The starting design was a 125-residue nanobody (VHH), modelled with its three CDR loops against a largely acidic patch of helices and loops on the bacterial phosphocarrier protein HPr. Every structure and binding outcome described here was computed, not measured.

Target sequence: MAENIKDIEVEIKNADGLHMRPAMQFVDIASKYDSGITVSNGESTVDAKSIMQVTMLAATCGTRLQIHIEGEDAEDAAEDLRQLVEDKMFDEPAGAPSGDDGRNN

Starting design: QVQLVETGGGLVQPGGSLRLSCTASGFTFSDARMNWVRQAPGKGLEWLSGITPRGFSTYYADSVKGRFTISRDNAKNTLYLQMNSLQPDDTAVYFCAKPQPRGVPFGEISPDDIWGQGTQVTVSS

A model of the two together, with the target as the first chain:
Amino acid sequence: MAENIKDIEVEIKNADGLHMRPAMQFVDIASKYDSGITVSNGESTVDAKSIMQVTMLAATCGTRLQIHIEGEDAEDAAEDLRQLVEDKMFDEPAGAPSGDDGRNN
Amino acid sequence: QVQLVETGGGLVQPGGSLRLSCTASGFTFSDARMNWVRQAPGKGLEWLSGITPRGFSTYYADSVKGRFTISRDNAKNTLYLQMNSLQPDDTAVYFCAKPQPRGVPFGEISPDDIWGQGTQVTVSS
């Protein structure tokens, strides 16, 4: 079957959080894919392809976002968005560490 | 201008293998899903396979599943089709295609799609 569903959770790791510049980067990547993409901060669920809706999430450093992706290119979209948020951190400085792996900075 | 150029066709014996290549230019290849399509003599177009922009998902028509493998090298702007266990029924002109409208499911062919010139594959004793 052609339908794929990917659910991922990402953590905002850049110090300044999901302000306009990171939000535009997120929307630009999401808009490259045909899959439907929604993002939730636990209270609101928004269309990942709408800059206005994504900015309204107002996610700060440490916020966990749930991303639901459905479509034939869902795996591609999931990996690109995960890399943007967690690996590249929107090309912005990291904030305080959010995880607890037994090590401190 | 979008341009697709297929190579690698030829004459092969039944049971043989060929690898087709399609070089793309004029668009951001890594952002595009891509398809392979063929047209056998006297037949209509048949969708064979599709691949997502980064290559994480691939899709195949039942007629070629297990024998054909689609892949891409985004650094070289090149799409590939590895064809194994070729049979006379696989004789056709093979095209790579860029779907033009976004949101068209794999398995569908649109008259607005952009096609290369095609490469002939002939499977004959």

Numbering runs sequentially along each chain, without an antibody scheme. In CDR1, Asp31 paired with target Lys32, and Arg33 with target Asp34 and Glu72. CDR2 lay along target Glu72 to Asp80, while CDR3 reached target Ser31, Tyr33, Asp34 and Glu72. Each step was compared with the parent sequence, the best design up to that point.

Step 1, P53L in CDR2, was predicted to be advantageous. Proline had only grazed target Tyr33 and Asp76, whereas leucine packed against the tyrosine, probably giving better hydrophobic contact. The binder's Gly55 backbone gained a hydrogen bond to target Asp76, while binder Arg102 lost its bond to the target Tyr33 backbone and its proximity to the like-charged target Lys49. Leu53 was carried forward.

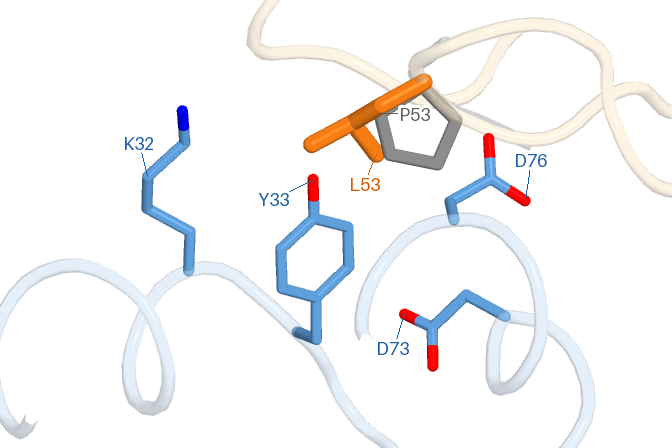
P53L beside target Lys32, Tyr33, Asp73 and Asp76, with the old side chain gray, the new one orange and target residues blue. The close-ups each come from a single predicted structure, whose polar contacts are dashed; the text counts only contacts that most of the models share.

In step 2, F106L in CDR3 gave much lower predicted affinity. Phenylalanine had rested against target Glu72 and hydrogen-bonded to it through the backbone. The variant could not be placed reliably and was dropped; leucine may be a poor substitute for the broad, flat ring.

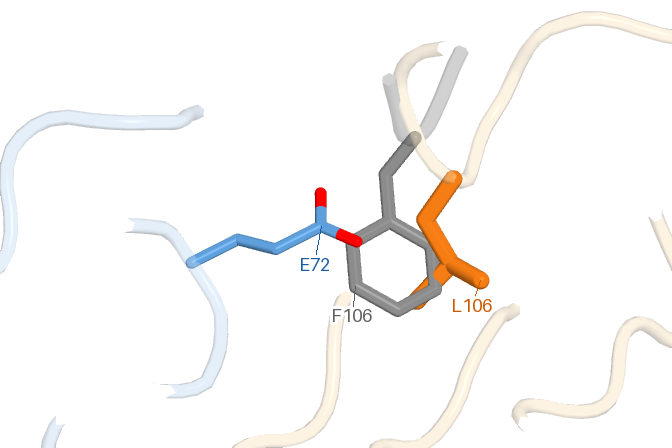
F106L beside target Glu72.

Step 3 tried R54K+F106L, which was predicted to be severely damaging. In CDR2, Arg54 had contacted target Asp76, Asp80 and Gln83, but no dependable pose emerged for the variant. Because F106L alone had a similar effect, this said little about lysine.

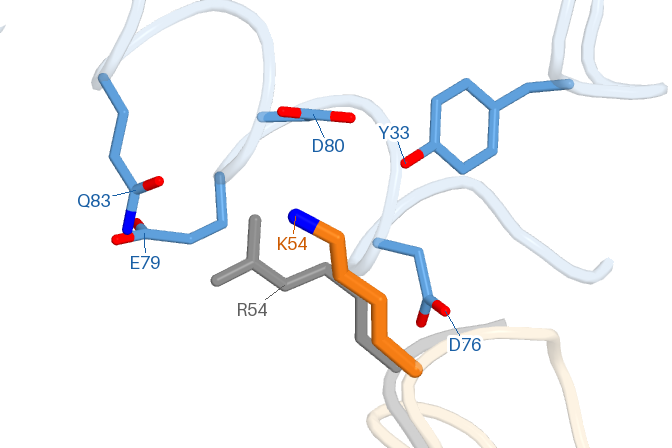
R54K among target Tyr33, Asp76, Glu79, Asp80 and Gln83.

With S57R+Y59R in step 4, predicted affinity was far lower. Both original CDR2 residues had hydrogen-bonded to target Asn4, and Tyr59 had also packed against target Glu72 and bonded to its backbone. The variant's placement was uncertain, and the two effects could not be separated.

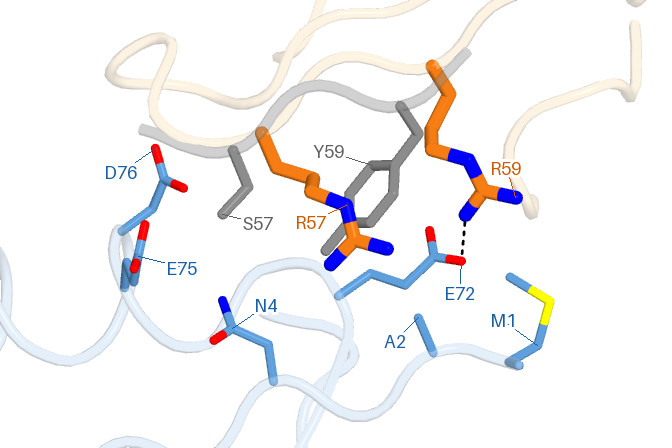
S57R+Y59R near target Asn4, Glu72, Glu75 and Asp76.

Step 5, F56R+F106Y, was predicted to be strongly damaging. Phe56 in CDR2 had lain across Glu75, Asp76 and Glu79 of a target helix. Arginine might seem suited to those acids, yet the pair yielded no convincing complex. Either that substitution or the added hydroxyl at binder position 106 could have been responsible.

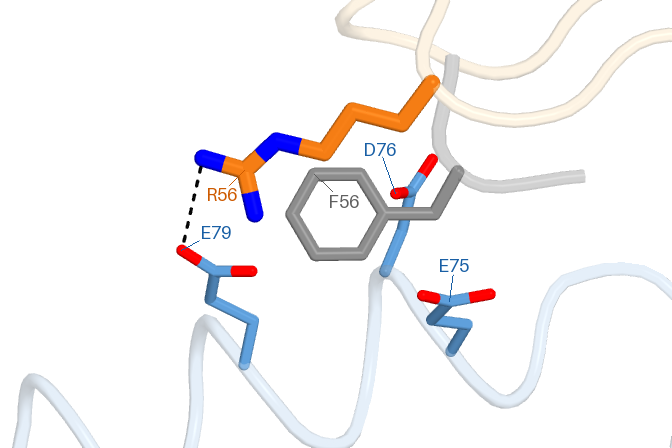
F56R beside target Glu75, Asp76 and Glu79.

G55Q+F56I, in step 6, left predicted affinity much lower. Both CDR2 positions had made backbone hydrogen bonds to target Asp76. Replacing glycine or introducing a beta-branched neighbour could have distorted this turn, though without a reliable pose the cause stayed open.

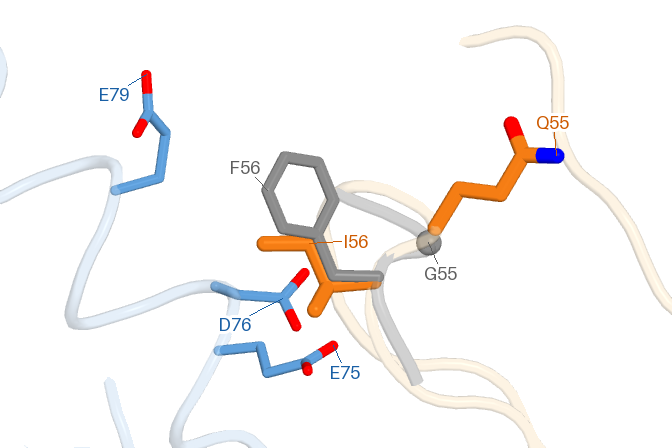
G55Q+F56I laid onto the earlier design's pose, with target Glu75, Asp76 and Glu79.

Step 7 made Y59R alone, and it was predicted to be highly damaging. With the tyrosine that had engaged target Asn4 and Glu72 gone, the binder had no well-defined placement. Positive charge apparently could not replace the ring and hydroxyl, and this substitution was enough to account for step 4.

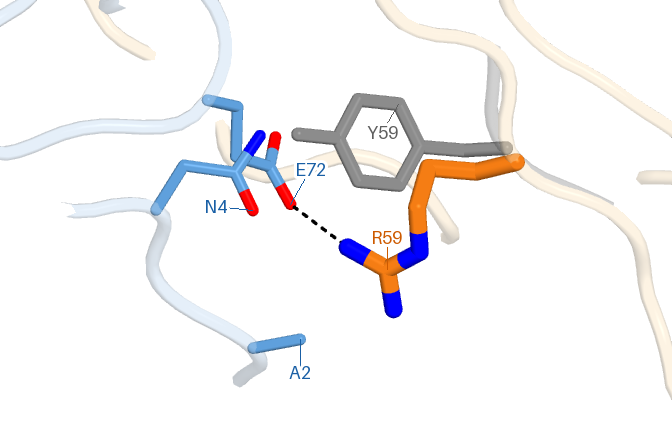
Y59R beside target Ala2, Asn4 and Glu72.

For F106N in step 8, predicted affinity was far lower, and no trustworthy pose emerged. Neither a polar amide nor the earlier aliphatic side chain could stand in for phenylalanine, suggesting that the ring itself mattered against target Glu72. The parent sequence still carried only P53L.

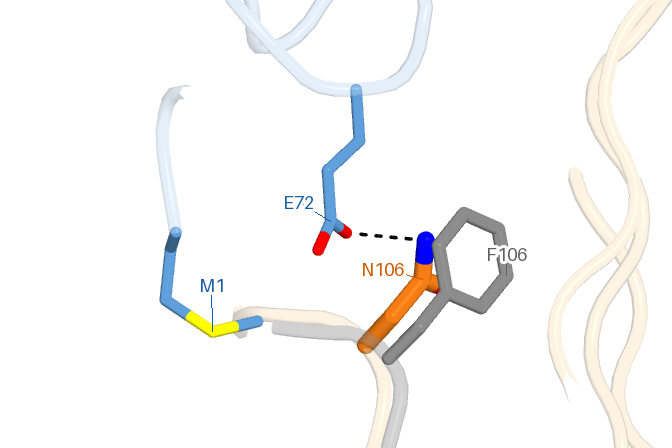
F106N with target Met1 and Glu72.

Step 9 introduced R33K in CDR1, and predicted affinity was higher. Arginine had formed salt bridges with target Asp34 and Glu72, while lysine, with its more compact charged group, kept only the one to Asp34. The contacts did not explain the gain. Lys33 joined the parent sequence.

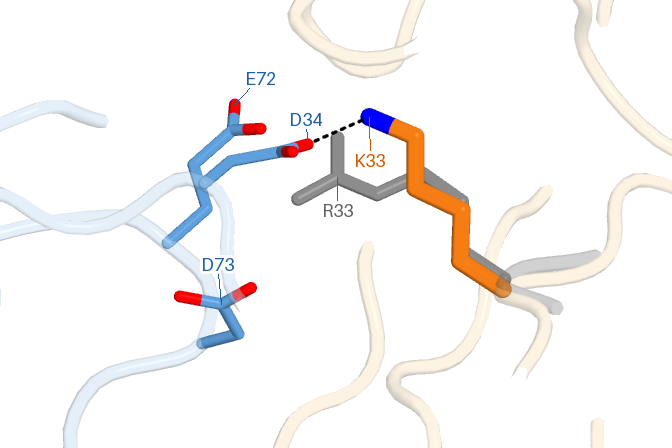
R33K beside target Asp34, Glu72 and Asp73.

L53A, in step 10, was predicted to be severely damaging. Leucine had packed against target Lys32 and Tyr33; alanine made only a backbone hydrogen bond to target Asp76. Binder Lys33 gained a salt bridge to target Glu72, but binder Asp31, Gly55 and Arg102 each lost a contact. A methyl group was probably too small to fill this space and support the surrounding loops.

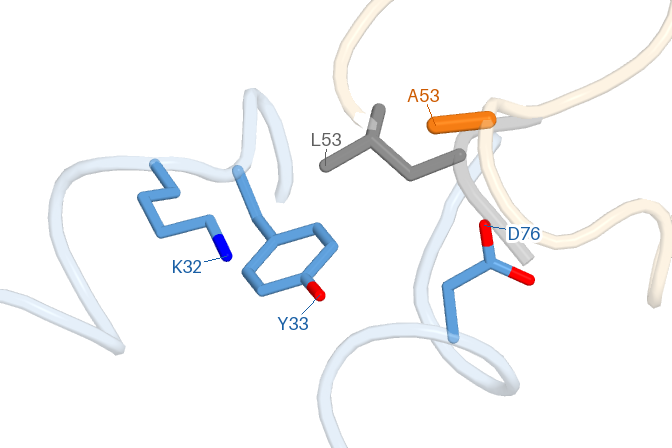
L53A beside target Lys32, Tyr33 and Asp76.

At step 11, R102E in CDR3 gave much lower predicted affinity. Arginine had hydrogen-bonded to the backbone of target Ser31 and Lys32 and leaned against the latter. Glutamate merely brushed target Asp34, binder Gly103 lost its bond to that aspartate, and binder Asp31 stopped packing against target Lys32. Repulsion between the new carboxylate and target Asp34 was a plausible cause.

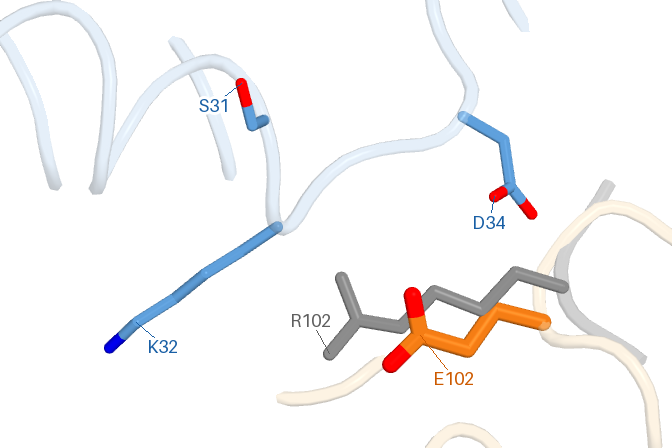
R102E near target Ser31, Lys32 and Asp34.

Step 12 combined F56L+P101K and was predicted to be advantageous. Leu56 retained packing against target Glu75 and Asp76 and the backbone bond to Asp76, but no longer reached Glu79, so a ring appeared dispensable here. Position 101 in CDR3 had no persistent target contact as either proline or lysine. The contacts left the gain unexplained, and neither substitution could be credited alone. Both were kept.

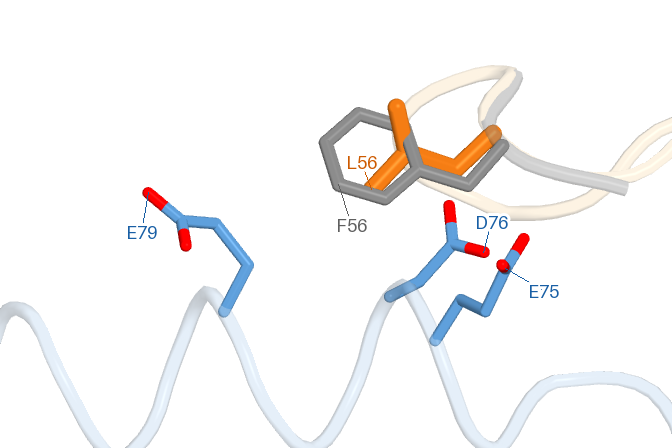
F56L beside target Glu75, Asp76 and Glu79.

In step 13, R54K on its own was predicted to be tolerated, with little net change. Lysine preserved the backbone bond and packing at target Asp76 and added packing against Glu79, while losing the salt bridge to Asp80 and the hydrogen bond to Gln83. Those polar contacts therefore seemed replaceable. The parent sequence retained Arg54.

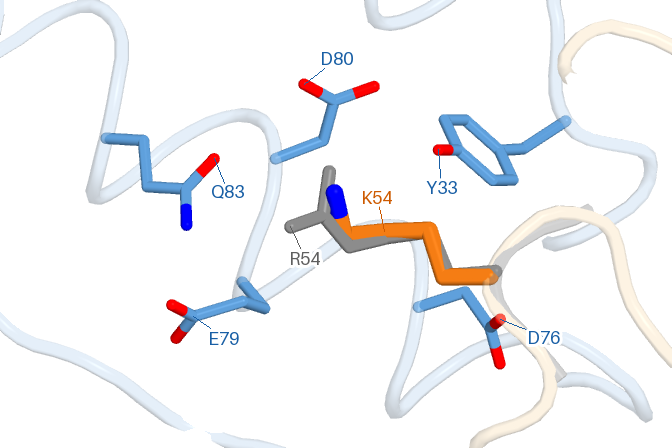
R54K with target Tyr33, Asp76, Glu79, Asp80 and Gln83.

Step 14, G55T, was predicted to be strongly damaging. Glycine's backbone had bonded to target Asp76, and the variant could not be positioned with confidence. This CDR2 turn may need the small size or unusual backbone angles of glycine, which would also fit step 6.

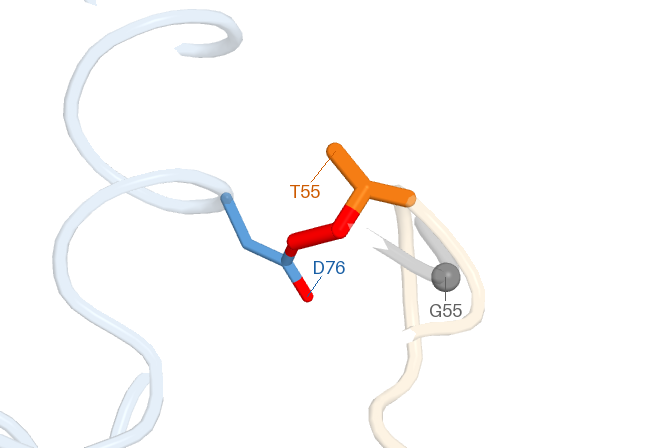
G55T beside target Asp76.

After S110R in step 15, predicted affinity was essentially unchanged. Neither residue at this CDR3 position made lasting contact with the target, so the added charge presumably had no partner. Ser110 stayed.

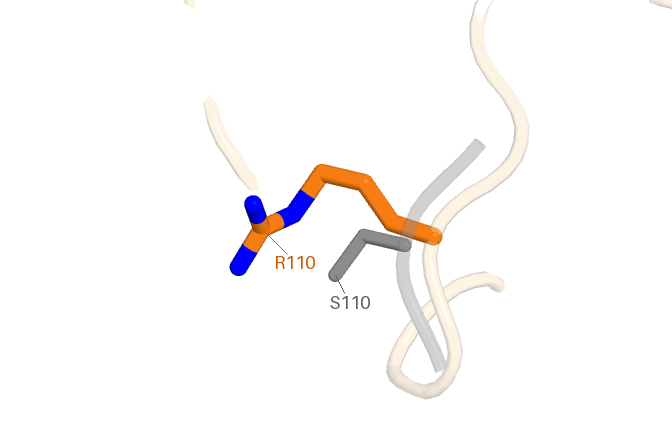
S110R, with no target residue close enough to be drawn.

R102S, in step 16, was predicted to be tolerated, without any clear gain, and was not adopted. Arginine's hydrogen bond to the target Ser31 backbone gave way to a glancing contact with target Asp34. This suggested that step 11 had suffered more from adding negative charge than from removing arginine, although the parent sequences differed.

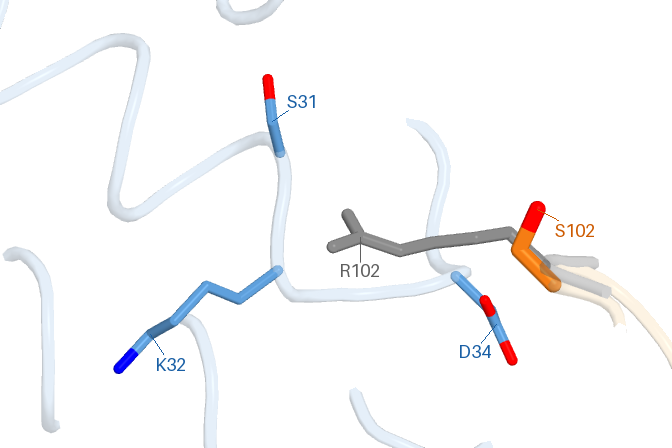
R102S near target Ser31, Lys32 and Asp34.

Step 17 made G103A in CDR3, and predicted affinity was lower. Glycine's backbone hydrogen bond to target Asp34 disappeared, leaving alanine only marginally in contact. The added methyl may have shifted the loop, and Gly103 was retained.

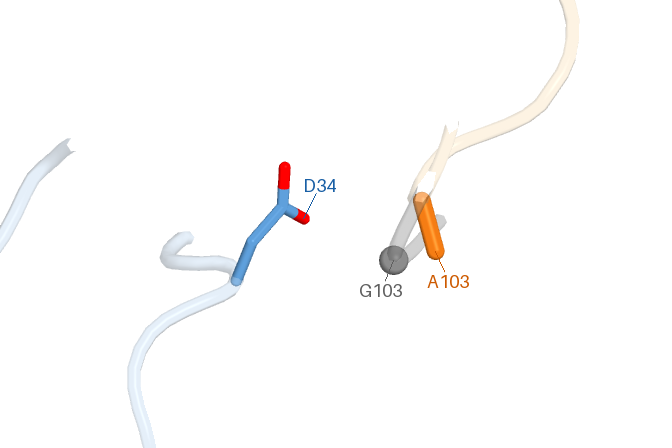
G103A beside target Asp34.

The best design came from step 12 and carried R33K+P53L+F56L+P101K. Its predicted affinity was far higher than that of the starting design, and its interface was modelled with moderate confidence.

Final design: QVQLVETGGGLVQPGGSLRLSCTASGFTFSDAKMNWVRQAPGKGLEWLSGITLRGLSTYYADSVKGRFTISRDNAKNTLYLQMNSLQPDDTAVYFCAKPQKRGVPFGEISPDDIWGQGTQVTVSS

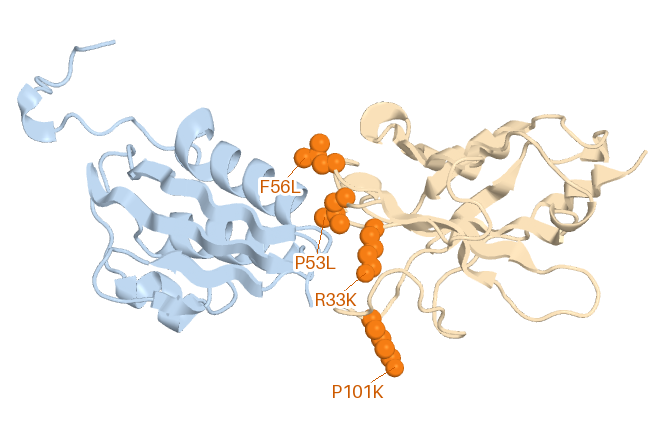
The whole final complex, with the target pale blue, the binder pale orange and side chains that differ from the start as orange spheres.

Against this face of HPr, the predictions favored a CDR2 turn whose backbone at positions 54 to 56 hydrogen-bonds to target Asp76. They preferred a leucine-sized hydrophobe at binder position 53 against target Tyr33, glycine at 55, and a hydrophobe at 56, where leucine did best in combination with Lys101. Either arginine or lysine served at 54. Around target Glu72 they favored the binder's aromatic Tyr59 and Phe106, and at target Asp34 its Lys33 and the backbone of Gly103. Binder position 102 accepted serine, and 110 accepted arginine.

The same predictions argued against shrinking Leu53, adding side chains at Gly55 or Gly103, removing the rings at 59 or 106, or placing an acid at 102. Although the patch was acidic, no variant that traded an aromatic contact for arginine was favored: close packing and loop shape appeared to count for more than extra salt bridges.